# A minibinder for a LysR-family regulator

The target is a LysR-family transcriptional regulatory protein from Actinomycetes, possibly just one domain of it.

Target sequence: MERHEIEAFLTLAEELHFRRTSERLGLAQGRVSQTIKKLERRFGVALFERTSRHVALTPAGRQLRDDLLPVQEQLRRAVDRVKAAGRGVTEVLHVGYSSPMVAELLLKAADVFRARCPGCEVEIHEVQLFESFGPIRSGRLHLQVSEGPVDEPDLTLGPVLFSERRVLMVPAGHAFARRASVSLEDLAETTLVAVEGDQPPYWVDRHYPRHTPGGRPIARISTTYWTEVLNLVGRGKGVSPACEGASRYYARQDVAWVPFSDAEPIEYGAFWPTGTENARTRAFTDTVREVAGVTA

Starting binder: GRRGRMTEEDYEELKELLKIFEFRKRYYEEELERYANSGDRWKRARLEIIIEYYEYLIEEVREILEEYERERREE

Structure prediction before any mutation:
């Protein structure tokens, strides 16, 4: 596989226009077309749909783009960092979170970190639950702090920063709302409203179990965004497990929060691509641990 | 003004990126071995291209690192 074949594919996937692609690559347009056809023969499938006036990715083309684009972005970021840092530009540490409790923690930690390291920049970014490990794998983030479990061969998980008790979000009029607690076994009588996306099955099963401890199946419906879960539960379409802290940030008159009596807490930790830890990431994660320990 | 040459910290960070790319290349090579006798041409070809792309990126990063090392020796 030659370098220009991958570059031609990714450039055409971005431009969706052969002439613009050939201009960016410095190749004749017929050469770009021949390169793409060679790749399509290798795969045995079309990567693009094309007419004289229209170019679009096929499903296979989108899959290949999604396989390759995160890797290209990681190199681009590293190269841009070298250019930025080389002569007077401050390098930025990018840190992700998925919950508002972590956002508050990270913002406090960022203030402390900047005071300790004047010239270090930190940006805090929201990661949607459905995105899972995508942003950390693409290199858009150096560090992510999110709810576990994390059991990925290419990621390193640091020490537990804190944990949250689990609660069940229910419609305010639900019979469970009048109880002091619910059990995991009680979920067999419910439909879970789950956030699902790119999370590995072990993560989904930990947060939204398919069976009770007694082996009874639990009905489940899926959505993409946490705010959709709030609306569906409020409308009586199901219930949803959550971390206890969610009740402070998502207060609504149409939902109630009932503790589980027997659910294990969810642990939150920092994680990063294996082998990428450096003095800056260590200094920031140490600061996060200090702030979490002091403010907890 | 400099020519946009890297600092010692940049050099160390690119060395860490190289380790990531080398690790991921090995990961996908192991995946490809699991599908070595598969009739799924699409999956094997995807893995081969991913591995080749990591080989290309590894080479690019190594060239950048070697240039820095050469410049250091000449100083």

Every structure and outcome here reflects how a computer model sees the interface, and none comes from a laboratory measurement.

## The binder's two helices

The first step pairs F23L in the binder's first helix with R46E in its second, and predicted binding stays about the same. The model cannot place the binder reliably on the target either before or after, so there are no contacts to compare. The starting design remains the best design so far.

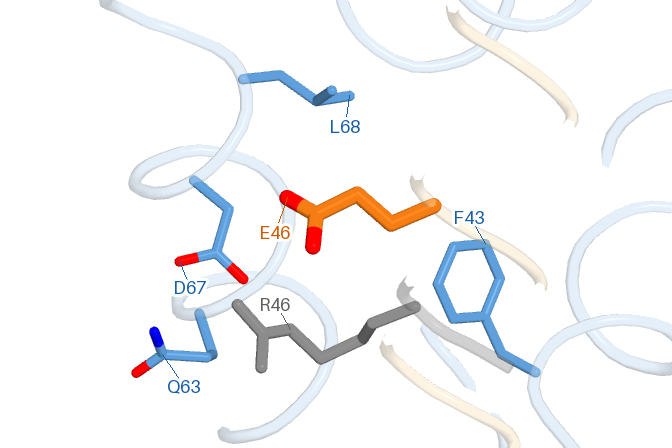
Binder replacement R46E near target F43, Q63, D67 and L68, with the old side chain in gray, the new one in orange and target residues in blue. Here and below, any dashes link polar atoms that lie close in one sampled model; the description keeps to bonds found in a majority of the models.

Next come D10H, R41Q and Y56F, which together are predicted to strengthen binding greatly. The binder now has a well-defined position. Its H10, in the first helix, hydrogen-bonds to the backbone of target R81 and rests against R81, V82 and A85. In the second helix, Q41 hydrogen-bonds to the backbone of target R41 and R42 and touches F43, while F56 lies against target E2, R3 and I6.

Removing an arginine that would face two target arginines may relieve repulsion, but the credit cannot be divided among the three replacements. All are carried forward.

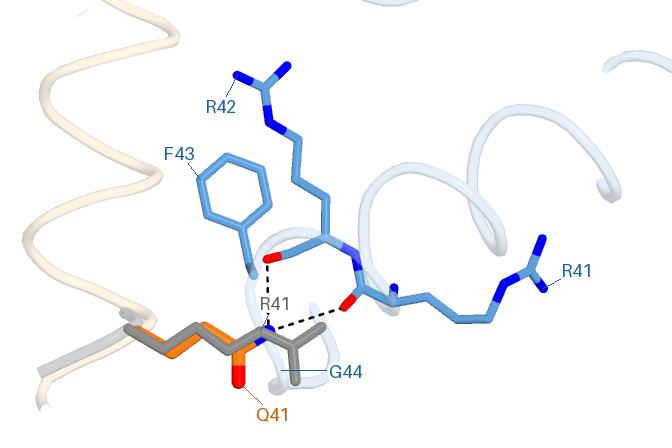
Binder R41Q beside target R41, R42, F43 and G44, with the old binder laid onto the new pose.

## Charged positions and the middle of the interface

R46Q, on its own, is predicted to weaken binding severely. In the best design so far, binder R46 lies against target D67 and forms a salt bridge with it. Glutamine is polar but shorter and uncharged, and with it the binder loses its defined position altogether. The charge pair seems to be an anchor. R46E probably showed no cost earlier because that design had no settled interface to lose. R46 stays.

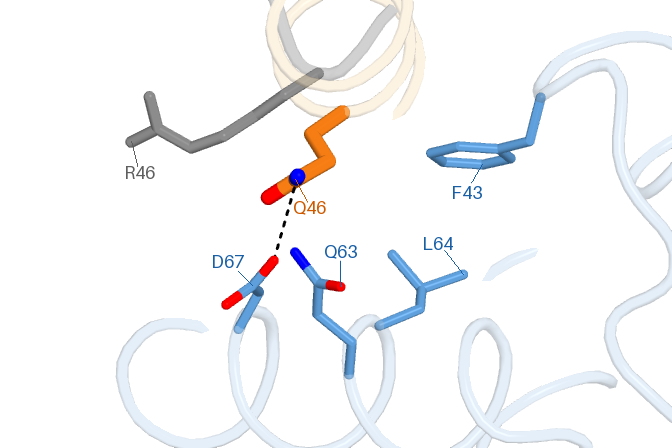
Binder R46Q with target F43, Q63, L64 and D67.

The combination of F23N, Y28F and E60N is also predicted to weaken binding. Binder F23 only grazed target D154, and neither N23 nor either residue at position 28 holds a steady contact. E60, in the second helix, had more to lose: a salt bridge with target R3 and packing against L75, neither of which asparagine keeps.

The binder also shifts, with its L17 moving from target Q74 and L75 to A78, and its F21 from V71 to Q74. Losing E60 is the likeliest cause, though this step does not isolate it. The set is dropped.

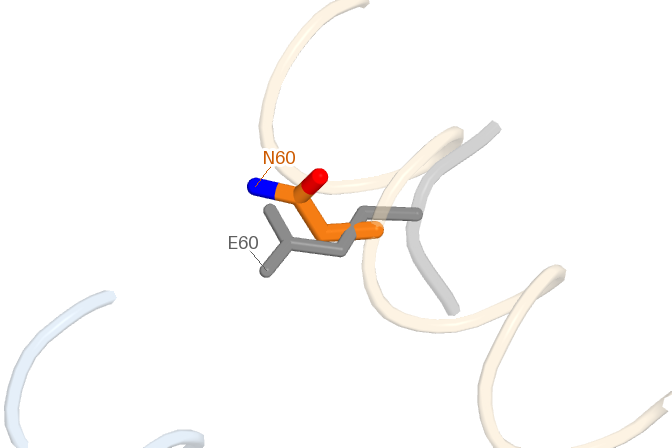
Binder E60N, with the old binder laid onto the new pose and no target residue near enough to be drawn.

With L17F and A45Q, predicted binding is essentially unchanged. In the first helix, the larger F17 trades leucine's contacts with target Q74 and L75 for A78 and R81. In the second, Q45 keeps alanine's contact with target F43 but not with R42. Nearby, binder F21 exchanges target V71 and L75 for Q74, and binder W42 gains a hydrogen bond to target Q63. Gains and losses appear to cancel, and neither replacement is kept.

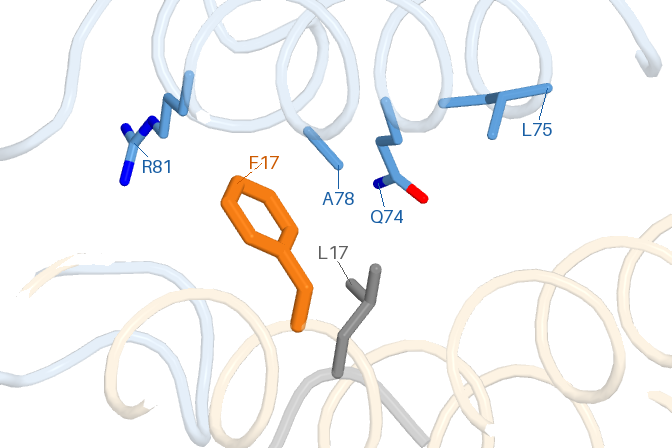
Binder L17F among target Q74, L75, A78 and R81.

A step combining F23P, Y53F and Y54L is predicted to weaken binding, and leaves the binder without a reliable placement. Binder Y53 had packed against target I6, L68 and Q72 and hydrogen-bonded to Q72, while Y54 covered target V71.

Phenylalanine lacks the hydroxyl for that bond, and leucine gives up a broad ring. Binder F23 made little contact, but proline there could bend the first helix. Any of these could be responsible, and all three are discarded.

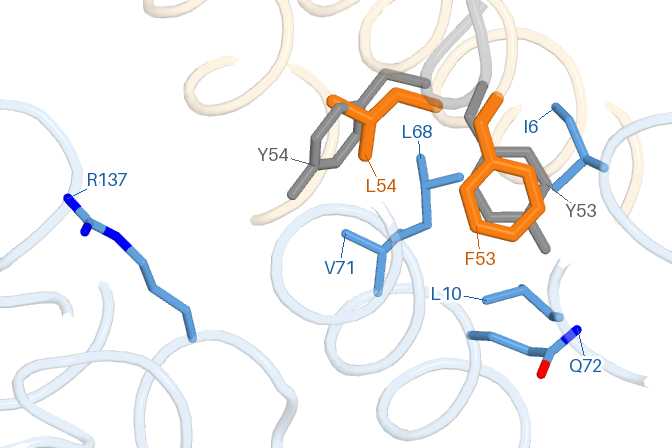
Binder Y53F and Y54L with target I6, L10, L68, V71, Q72 and R137.

## Around target F43 and the helix from V71 to V82

The single replacement Q41D is predicted to weaken binding. Binder Q41 had reached the backbone of target R41 and R42 and leaned on F43, whereas aspartate makes no lasting contact. An acid might look attractive beside two arginines, but the hydrogen bonds here go to the backbone. Aspartate is shorter and has no amide to donate to a carbonyl, which probably explains the loss. Glutamine is retained.

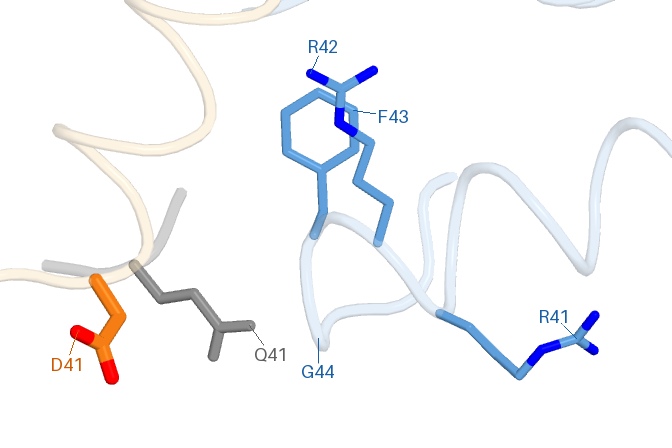
Binder Q41D next to target R41, R42, F43 and G44.

L14F, in the first helix, is predicted to strengthen binding by a large margin. Binder L14 touched only target A78, but phenylalanine spreads across L75, A78, V79 and V82. These residues form a nonpolar stripe on one face of a target helix, and the small alanine leaves room for a ring. Burying more of that stripe is the natural explanation. F14 joins the best design so far.

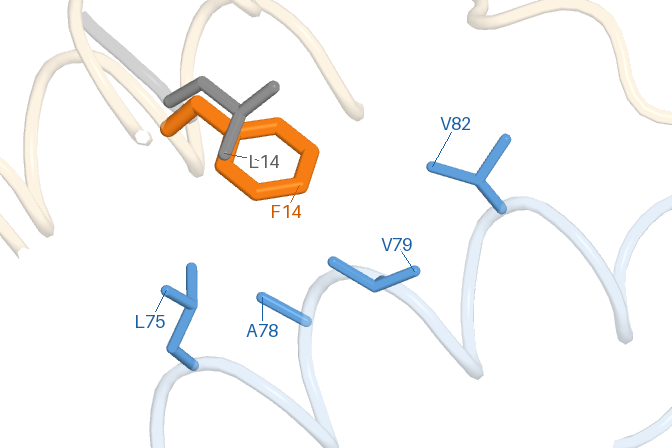
Binder L14F against target L75, A78, V79 and V82.

For E60G, the prediction is much weaker binding. As with asparagine at this position, the salt bridge to target R3 and the contact with L75 both disappear. Binder F21 also loses target L75. This time E60 is the only residue replaced, so the case for its importance is firmer. Both variants suggest that the glutamate's charge and reach matter, and glycine may additionally loosen the helix. E60 is kept.

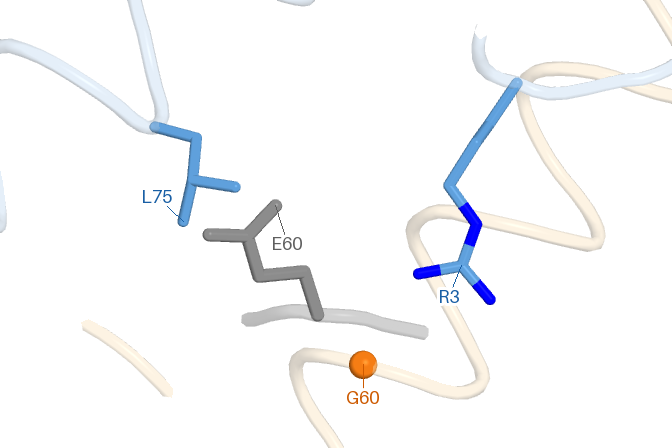
Binder E60G with target R3 and L75.

Together, A45S and L57N in the second helix are predicted to strengthen binding. Binder S45 keeps alanine's packing against target R42 and F43 and adds a hydrogen bond to the R42 backbone. Binder N57 still touches target V71 and L75, as leucine did, and gains a hydrogen bond to target R3. Binder F21 also picks up target Q74, and Y53 picks up V71.

Each replacement adds a polar interaction with little change in size, which plausibly suits spots where nonpolar surface meets polar groups. Their separate shares are unknown, and both are carried forward.

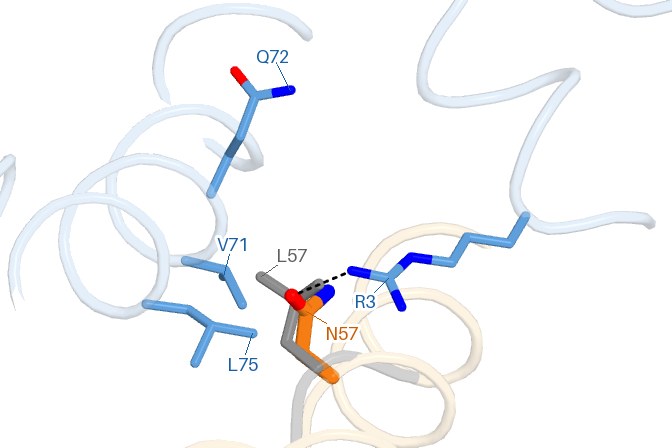
Binder L57N with target R3, V71, Q72 and L75.

## The rim of the interface

R24Q, Y28F and I50V leave predicted binding about where it was. Binder Q24 preserves arginine's hydrogen bond to target Q74 and also touches S138 and G139. Binder F28 reaches target D67 and S138, where tyrosine had no steady partner, and V50 meets target D67 and L68 just as isoleucine did.

Against this, binder Q41 loses its bond to the target R41 backbone and binder I49 loses target L68. The extra peripheral contacts bring no net benefit, and the set is not adopted.

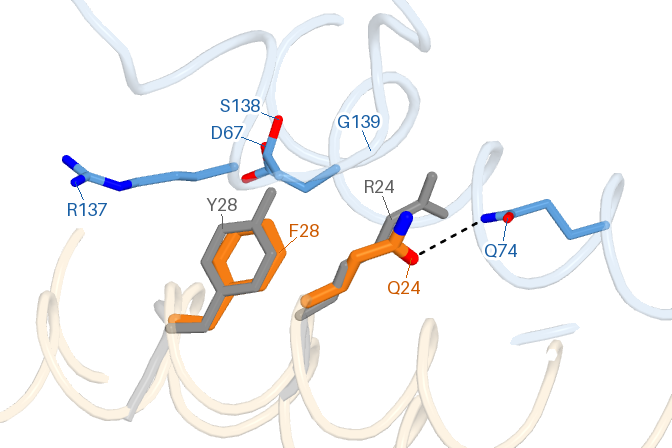
Binder R24Q and Y28F with target D67, Q74, R137, S138 and G139, the old binder laid onto the new pose.

G4L makes no appreciable difference to predicted binding. Glycine, in the binder's N-terminal loop, had no stable contact, while leucine reaches target V82 and K83. A contact from a flexible tail may be worth little, since holding the tail in place has its own cost. G4 remains.

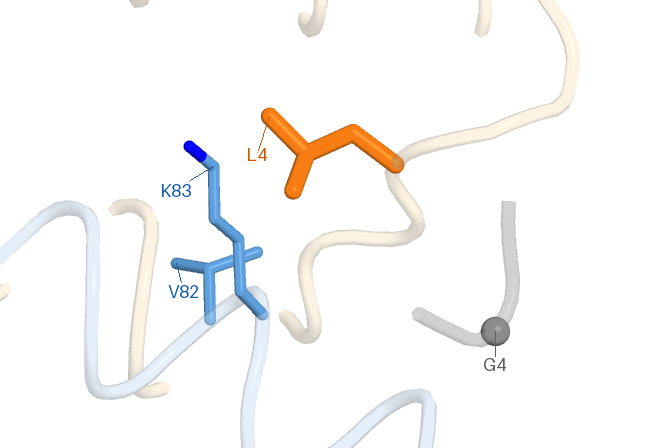
Binder G4L beside target V82 and K83, with the old binder laid onto the new pose.

E52M, in the second helix, is likewise predicted to be neutral. The binder gives up a salt bridge with target R42 and packs against target M1 instead. Either the new contact compensates, or this bridge matters less than those of binder R46 and E60. The best design so far keeps E52.

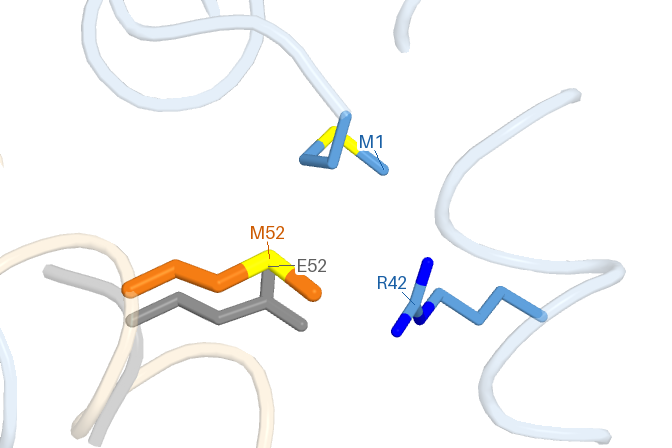
Binder E52M with target M1 and R42.

The pair E16P and F56W is predicted to weaken binding. Binder E16 only brushed target G275, and proline touches both G275 and T276, but it may distort the first helix. Tryptophan at binder position 56 keeps target E2 and R3 and gains M1, yet loses the contact phenylalanine made with I6.

Elsewhere, binder I49 loses target L68, binder V61 loses target L75, and binder E9 comes close to the like-charged target E91. Helix strain or the bulkier ring could be at fault, and neither replacement is kept.

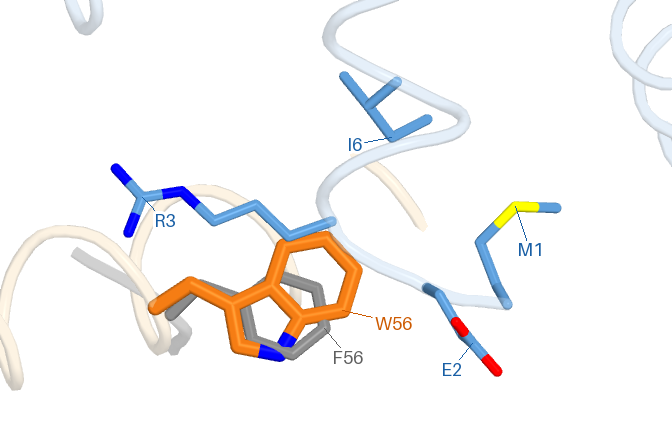
Binder F56W with target M1, E2, R3 and I6.

## What this target wants from a binder

The best design overall carries D10H, L14F, R41Q, A45S, Y56F and L57N. It is modelled with a confident interface and is predicted to bind far more strongly than the starting design.

Final binder: GRRGRMTEEHYEEFKELLKIFEFRKRYYEEELERYANSGDQWKRSRLEIIIEYYEFNIEEVREILEEYERERREE

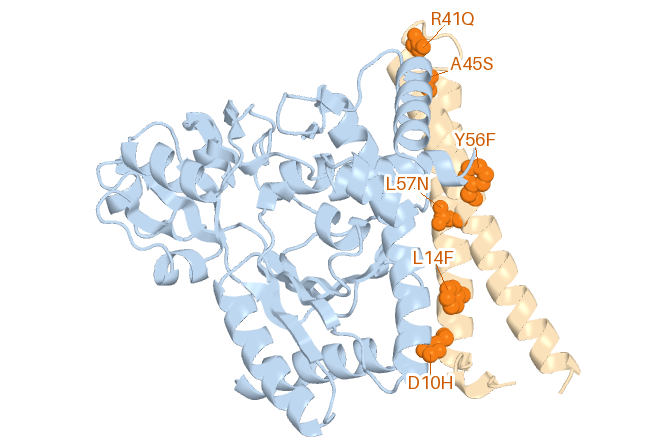
The whole final complex, with the target in pale blue, the binder in pale orange and side chains that differ from the start as orange spheres.

The predictions favor two helices covering the target's nonpolar surface. The clearest preference is for phenylalanine at binder position 14, over target A78, V79 and V82. Binder L17, F21 and Y54 cover the stretch from target V71 to L75, while W42, I49, Y53 and F56 cover target I6, F43 and L68. Their role rests on modelled contacts, as none was replaced alone.

Around that core, the predictions favor arginine at binder position 46 for target D67, glutamate at 60 for target R3, and glutamine at 41 for the backbone of target R41 and R42. Small polar residues at 45 and 57, tested as a pair, add hydrogen bonds while preserving packing.

They argue against removing the charge at binder position 46 or 60, or placing aspartate at 41. Proline within the first helix is also suspect, though it was only tried alongside other replacements. Extra contacts from the binder's tail or rim bring little predicted gain.